Designing a minibinder against a HIT family protein

A methionine sits on a helix of the target, flanked by leucines and another methionine in a greasy patch beside a β-strand. The target is a HIT family protein from Methanococcoides, and the binder is an 85-residue minibinder. Every structure and outcome here is computed, and no binding has been measured.

Target sequence: MLKIAQFLLRFVRGHTVVAPKKHYDSFTDMPTEDAGSLFTTVKMLTGMLEDAMSADGSNVGLNNKAAAGQLVPHVHVHIIPRMDGDNGGSMHSIVAVSGAGNDLEELAESLRVD

Starting binder: MSKERKINFKKLLKQILENRKKFPENVEIKIPFDPEDVTEKEIEEGLEEFKDKIKEAKEEEGVDIIIKYGPIPTLVIKKNKKKKN

Predicted structure:
């Protein structure tokens, strides 16, 4: 667990984790009231971290289940403070646009006029 | 050019303490610090500056605010259930 936390957090300054005390493998396993308390805390902490870093924004989210890259089988929410010009992505970057690159190369070749 | 940005540990700790009544009992918060961004000296100075407020938070609201040292110093915040007389 500690080694996984080190890996996840070394790449982003101010990266914060908020987790329920009770064990839930998956976010959708959480009772609604517990999920509410979790995200109330996340909202408050996001504001504090933005202030403490003079951050220009933040990403807030979680990976739910192995298909989404959940490495630790316990619910945890990530808060990732962002700065203008930090060259980071957004949630749109989580899934690579597959097939489009191949199709674009084929389309470009089909449009050649020789 | 971007502005130099770093975590203001004392400001963060002050805000945590000012909001200590709002922490739910069923949540734990972990804030790791890259030692290149926040030094152990900065952490220790902040803990010393607010030591009385940290003690009050634990005694009055049951909020533990602790640093776990190691390769990556981590601020851990959690609220324990308080018993009333």
């Amino acid at each position: 667990m500690l080694k996984i936390a080190q890996f996840l957090l070394r790449f982003v300054r101010g990266h914060t984790v908020v987790a329920p005390k009770k064990h839930y493998d998956s976010f959708t396993d959480m009772p609604t009231e517990d999920a509410g308390s979790l995200f109330t805390t996340v909202k408050m902490l996001t504001g504090m971290l933005e202030d403490a870093m003079s951050a220009d924004g933040s990403n807030v989210g979680l990976n739910n289940k192995a298909a989404a890259g959940q490495l630790v089988p316990h619910v945890h929410v990530h808060i990732i403070p962002r700065m203008d010009g930090d060259n980071g992505g957004s949630m749109h970057s989580i899934v690579a646009v597959s097939g489009a690159g191949n199709d674009l190369e084929e389309l470009a070749e089909s449009l050649r006029v020789d | 050019m971007s502005k130099e940005r770093k975590i203001n540990f004392k400001k963060l700790l002050k805000q945590i303490l000012e909001n200590r009544k709002k922490f739910p009992e069923n949540v734990e918060i972990k804030i790791p610090f890259d030692p290149e961004d926040v030094t152990e000296k900065e952490i220790e100075e902040g803990l010393e500056e607010f030591k009385d407020k940290i003690k009050e938070a634990k005694e009055e609201e049951g909020v533990d605010i602790i640093i776990k040292y190691g390769p990556i110093p981590t601020l851990v915040i959690k609220k324990n259930k308080k018993k009333k007389n």

That methionine is the target's Met48. The binder's first helix lies over it, while the binder's first strand pairs with the target strand containing Val17 and Ala19. Each mutant is compared with the baseline, the best design so far, and its edits are dropped unless it becomes the new baseline.

What do I7V in the binder's opening loop and I29P in its first strand do?

Prediction: The mutant scores level with the baseline. Val7 still meets the target's Met53. Pro29 gives up the target's Val18 but keeps Thr41 and Leu45, so even proline, usually awkward in a strand, appears tolerable here.

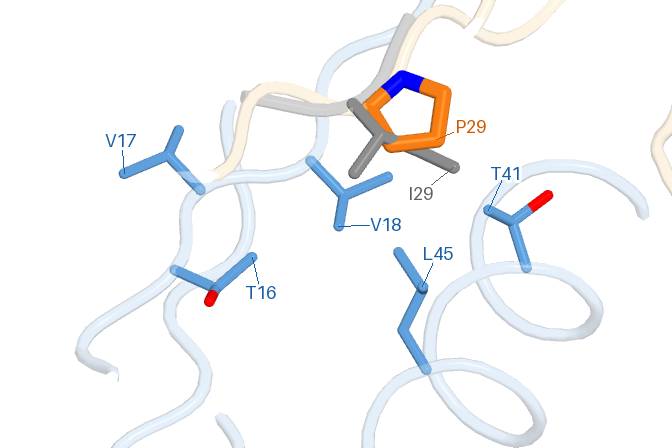
I29P near target Val18, Thr41 and Leu45, with the old side chain gray, the new one orange and target residues blue. In every panel, a dashed line is a polar contact in that particular model; the text goes by what most predictions agree on, which may be fewer bonds.

How does the binder respond to E25P in a loop and K78L in its third strand?

Prediction: The modelled interface holds steady. Position 25 loses its backbone hydrogen bond to the target's Lys21, and position 78 its faint contact with that lysine. Neither seems essential.

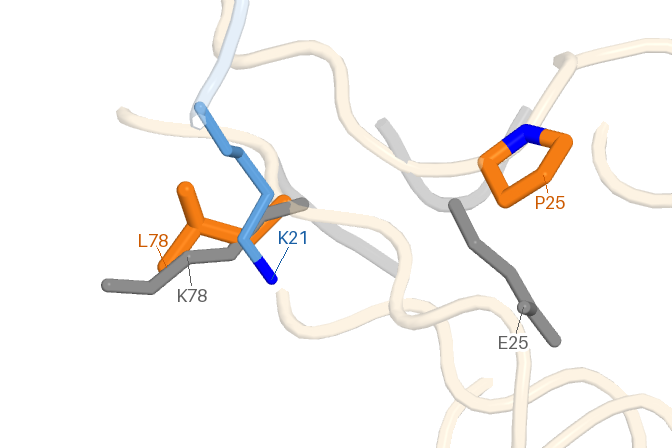
E25P and K78L beside target Lys21.

What follows from L12I in the first helix and I72P in a loop?

Prediction: The modelled interface deteriorates, and the binder's placement becomes uncertain. Its Leu12 had nestled among the target's Met48, Leu49 and Ala52, whereas Ile72 had no lasting contact. Isoleucine branches close to the backbone and may fit poorly, though proline could also distort the loop.

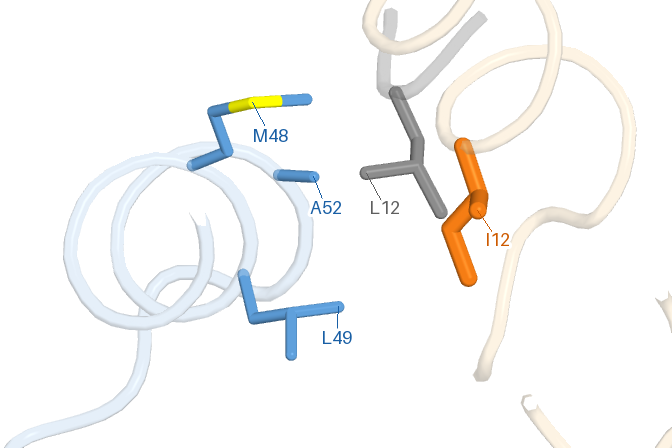
L12I with target Met48, Leu49 and Ala52.

What about K11F in the first helix, together with I72V?

Prediction: Expected affinity is about unchanged. Phe11 rests against the target's Asp51 and Ala52, and Val72 reaches its Leu9. The binder's Lys11 and Gln15 hydrogen bonds to Asp51 are lost, perhaps offset by the added nonpolar contact.

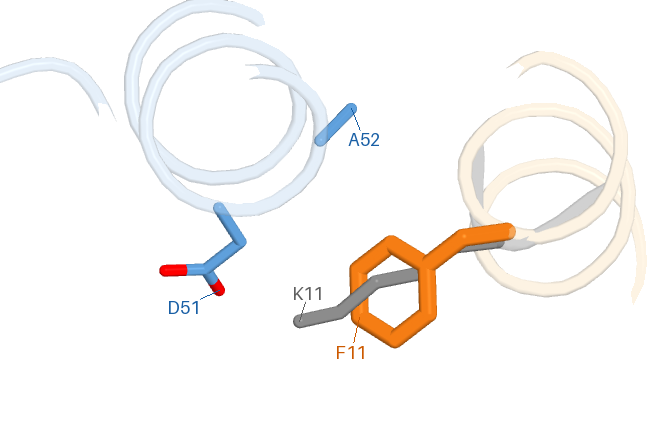
K11F beside target Asp51 and Ala52.

How do the neighbouring strand edits I29V and K30D fare?

Prediction: The modelled interface improves, and both edits enter the baseline. Val29 keeps the target's Val18 and Leu45 while releasing Thr41, and the binder's Phe23 now reaches Leu45. Asp30 preserves the backbone pairing with target Val17, touches Met1 and hydrogen-bonds to the Leu2 backbone. Valine suits strands and aspartate readily accepts hydrogen bonds, so either edit could be responsible.

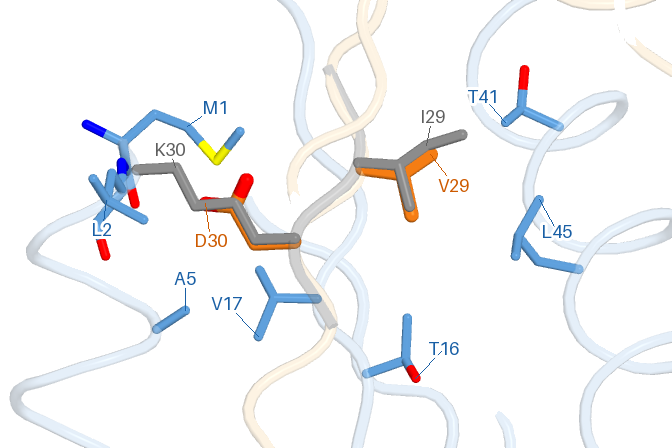
I29V and K30D with target Met1, Leu2, Val17, Thr41 and Leu45.

What happens with I16Y in the first helix and D30S?

Prediction: The mutant scores far below the baseline, with no reliable binding arrangement. The binder's Ile16 had only grazed the target's Met48, so tyrosine might disturb the binder's own packing. Serine might also fail to replace Asp30 near the target's Met1 and Leu2.

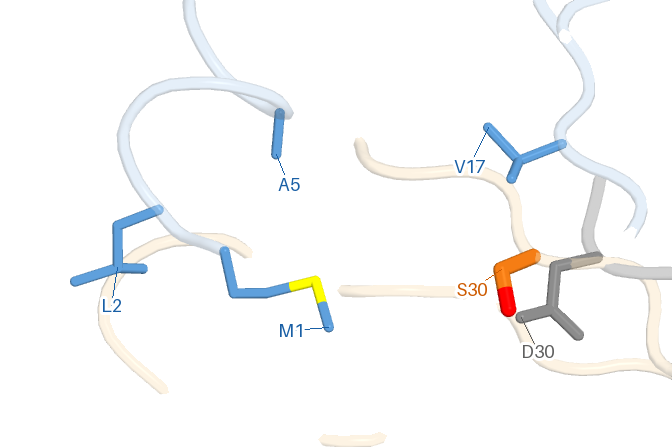
D30S near target Met1, Leu2, Ala5 and Val17.

What is the effect of L12W with D30I?

Prediction: The pair is expected to reduce affinity. Trp12 keeps the leucine's partners and adds the target's Leu45, but the binder's Ile31 loses target Thr16. Ile30 retains strand pairing without the hydrogen bond to target Leu2. The bulky ring may crowd the interface, although the lost bond is another candidate.

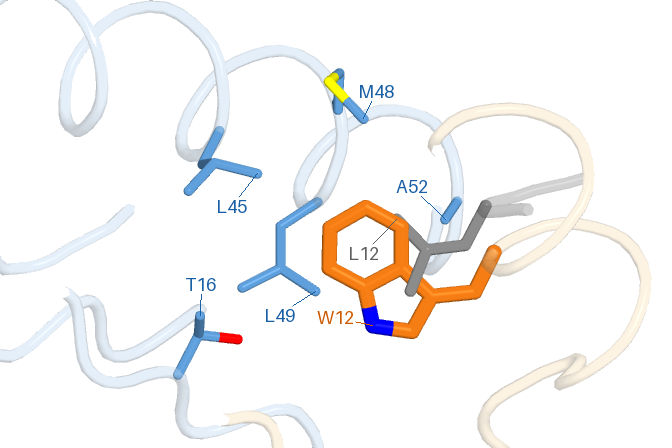
L12W among target Thr16, Leu45, Met48, Leu49 and Ala52.

Where do I7M and K78Q leave the design?

Prediction: The modelled interaction gets stronger, making this the new baseline. Met7 trades the target's Gly14 for Ala52 while staying on Met53, and Gln78 settles against the target's Lys21. Flexible methionine may fit the helix end better, and glutamine removes a positive charge beside a lysine. Their contributions cannot be separated.

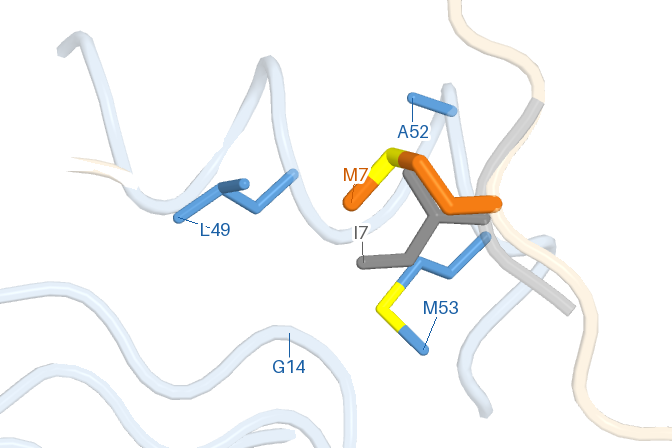
I7M with target Gly14, Leu49, Ala52 and Met53.

What comes of V29T, alongside K68R in the second strand?

Prediction: The score stays about the same. Threonine resembles valine in shape and keeps the target's Val18 and Leu45, while Arg68 reaches its Leu2. The binder's Glu25 and Asn26 lose hydrogen bonds to target Lys21 and Asp34, with no evident net cost.

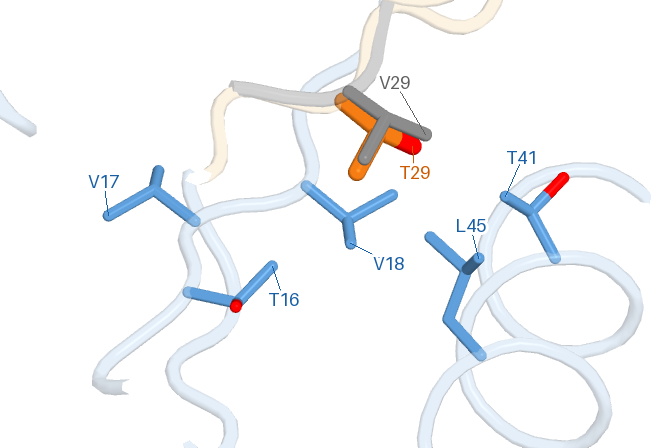
V29T near target Val18, Thr41 and Leu45.

How does L12I fare when paired with the loop edit N26T?

Prediction: This mutant scores below the baseline. Ile12 retains only the target's Ala52, losing Met48 and Leu49, and the binder's Asn8 and Gln15 lose hydrogen bonds to that helix. Thr26 drops the bond to target Asp34, but the previous mutant tolerated that loss, so suspicion falls on isoleucine.

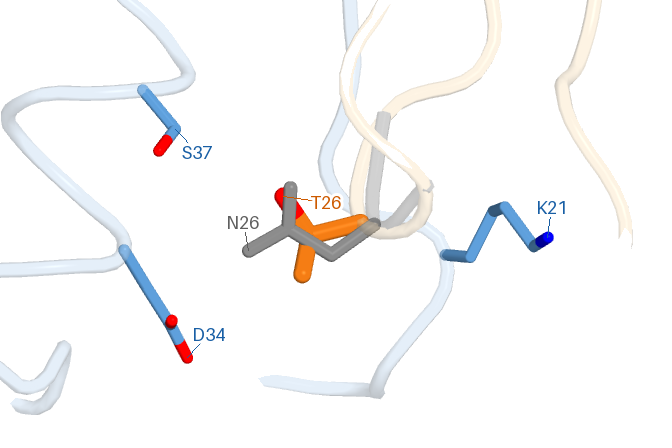
N26T beside target Lys21, Asp34 and Ser37.

What do N19Q in the first helix and I72V change?

Prediction: The modelled interaction is about as strong as before. Gln19 covers the target's Met44 and Met48 just as asparagine did. In this baseline the binder's Ile72 already meets target Gln6 and Leu9, and valine preserves those contacts.

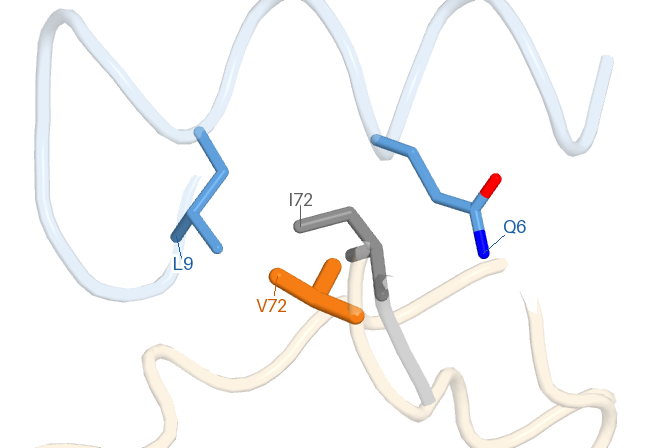
I72V with target Gln6 and Leu9.

What if Q15Y and K22F place aromatic rings on the first helix?

Prediction: The modelled interaction gets weaker. Tyr15 lies against the target's Met48 and Asp51 without glutamine's hydrogen bond, and the binder's Lys11 loses its packing against Asp51. Phe22 meets target Met44, as lysine did. The rings may be too bulky, but the contacts do not settle which matters.

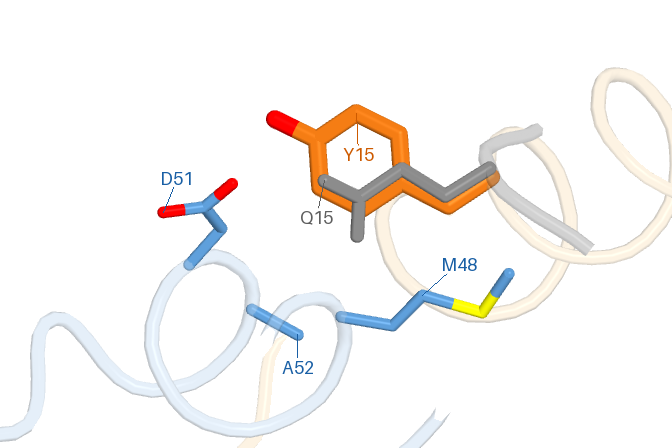
Q15Y beside target Met48, Asp51 and Ala52.

How do Q15L and N26D compare with the baseline?

Prediction: They score about even with it. Leu15 keeps the target's Met48 without bonding to Asp51, suggesting that a lost hydrogen bond alone does not explain the tyrosine mutant. Asp26 brings a like charge near target Asp34, perhaps compensated by a new hydrogen bond to Ser37.

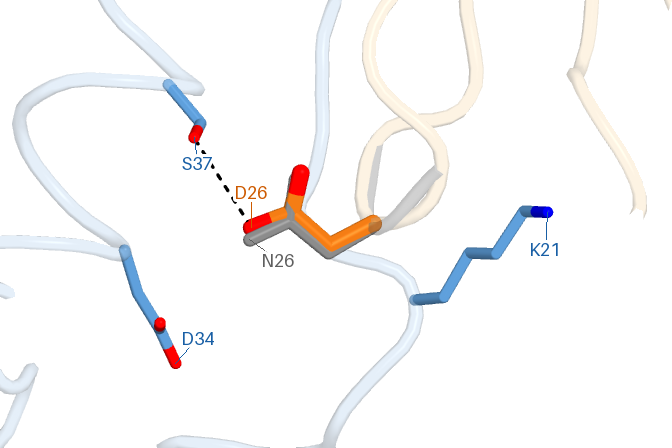
N26D with target Lys21, Asp34 and Ser37.

What results from E36D in a loop and K79R in the third strand?

Prediction: These edits are expected to enhance affinity, and both join the baseline. Asp36 only brushes the target's Arg13, and Arg79 keeps the backbone hydrogen bond to its Lys21, so the edited positions explain little. Elsewhere, the binder's Arg5 leaves target Met53 and forms a salt bridge with Asp56, a possible source of the gain.

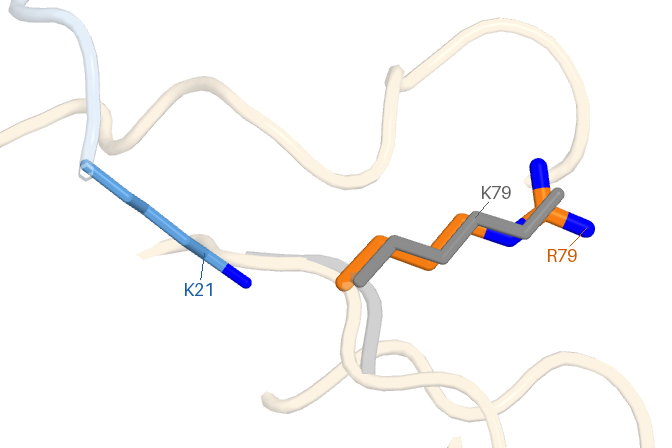
K79R beside target Lys21.

What about K3L near the binder's N-terminus, with Q15K?

Prediction: The modelled interface neither improves nor deteriorates appreciably. Position 3 stays clear of the target. Lys15 keeps target Met48 and forms a salt bridge with Asp51, which may add little over a hydrogen bond if it is exposed to water.

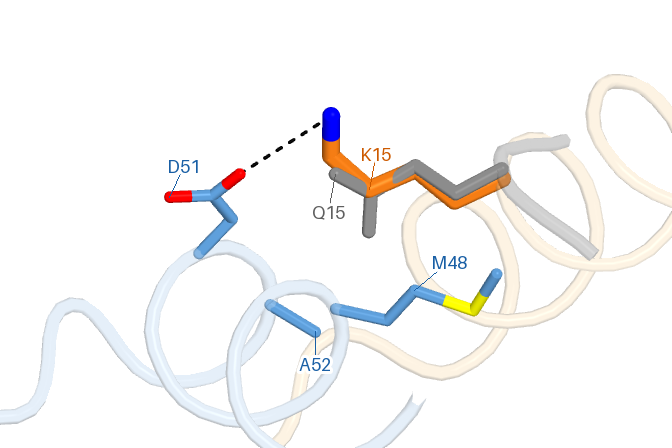
Q15K with target Met48, Asp51 and Ala52.

What do the adjacent helix edits K11W and L12E do?

Prediction: The modelled interface deteriorates sharply. Glu12 abandons the target's Met48, Leu49 and Ala52 and merely skims Gly14, while Trp11 shifts onto Ala52 and Met53. The binder's Arg5 loses target Ser54, Asp56 and Met83. Since phenylalanine was tolerated at position 11, a charge facing the greasy patch is the likelier cause.

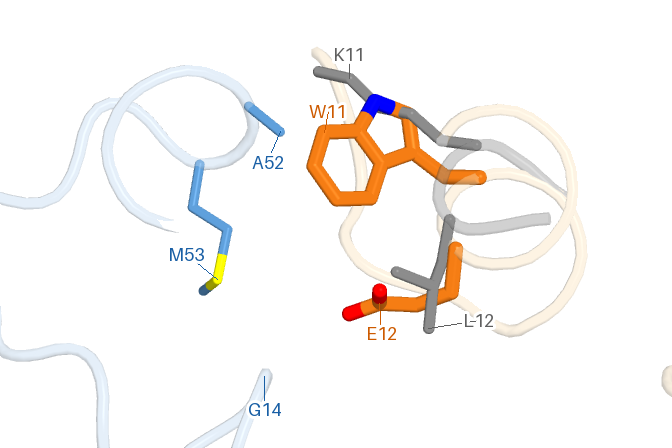
K11W and L12E near target Gly14, Ala52 and Met53, with the old binder laid onto the new pose.

How does the binder take K11M with I16N?

Prediction: A large reduction in affinity is expected. Met11 stays against the target's Asp51 without the hydrogen bond to its backbone, a loss tolerated earlier. Asn16 lightly touches target Leu45 and Met48. These modest changes hardly explain the drop, though Ile16 may support the binder's fold in a way polar asparagine cannot.

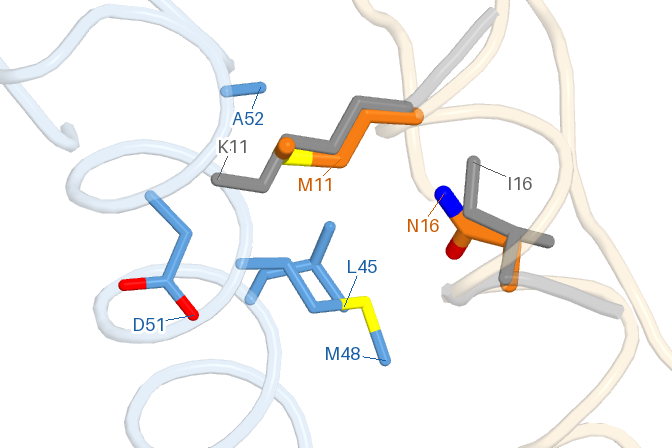
K11M and I16N with target Leu45, Met48, Asp51 and Ala52.

What is the outcome of E28L and V29R in the first strand?

Prediction: The mutant falls far below the baseline, and no dependable complex emerges. The binder's Glu28 had paired with target Ala19 through its backbone, which leucine could in principle also do. Its Val29 had faced target Val18 and Leu45, where a long, charged arginine is probably hard to accommodate.

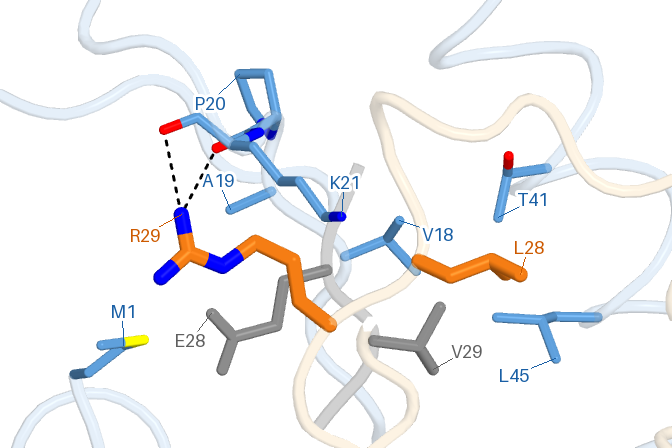
E28L and V29R near target Val18, Ala19, Lys21 and Leu45.

What happens with K6R in the opening loop and R79I?

Prediction: The modelled interaction weakens. Arg6 makes only glancing contacts, now including the target's positively charged Arg13, and Ile79 keeps the backbone bond to target Lys21. The binder's Lys11 and Glu25 lose hydrogen bonds, but both losses were tolerated before, so the cause is unclear.

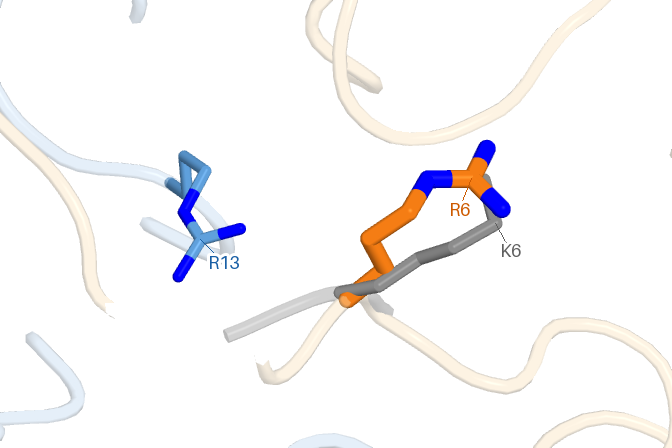
K6R beside target Arg13.

The best design overall is the baseline reached with E36D and K79R, which also carries I7M, I29V, K30D and K78Q. It scores far above the start, and its interface is predicted with confidence.

Final binder: MSKERKMNFKKLLKQILENRKKFPENVEVDIPFDPDDVTEKEIEEGLEEFKDKIKEAKEEEGVDIIIKYGPIPTLVIQRNKKKKN

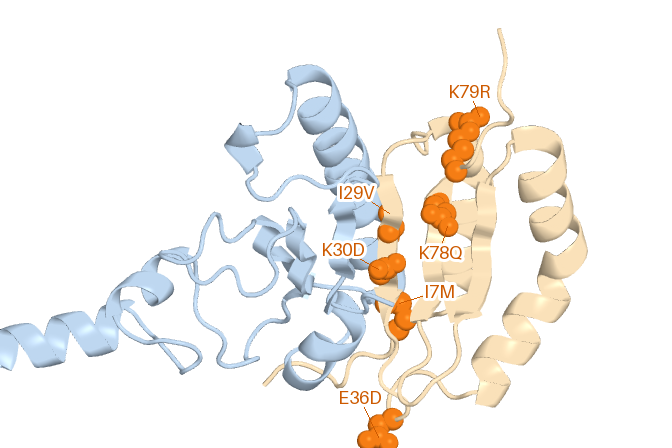
The final complex, with the target pale blue, the binder pale orange and side chains that differ from the start as orange spheres.

What does this target want from a binder? The predictions favor nonpolar cover for its helix, with binder Leu12 against target Met48, Leu49 and Ala52, binder Met7 on Met53, and binder Phe23 on Met44 and Leu45. They also favor backbone pairing from binder positions 26, 28 and 30 to target Lys21, Ala19 and Val17, with a compact side chain such as valine at 29 and aspartate at 30. At the edges, the favored design pairs binder Arg5 with target Asp56 and binder Asp37 with target Arg13, and places binder Gln78 and Arg79 beside target Lys21.

Binder positions 11, 15 and 19 tolerate some variety. The predictions argue against replacing Leu12 with isoleucine, tryptophan or glutamate, replacing Ile16 with tyrosine or asparagine, putting arginine at 29, or adding rings at both 15 and 22. Because every mutant carries a pair of edits, these preferences for individual positions remain inferences.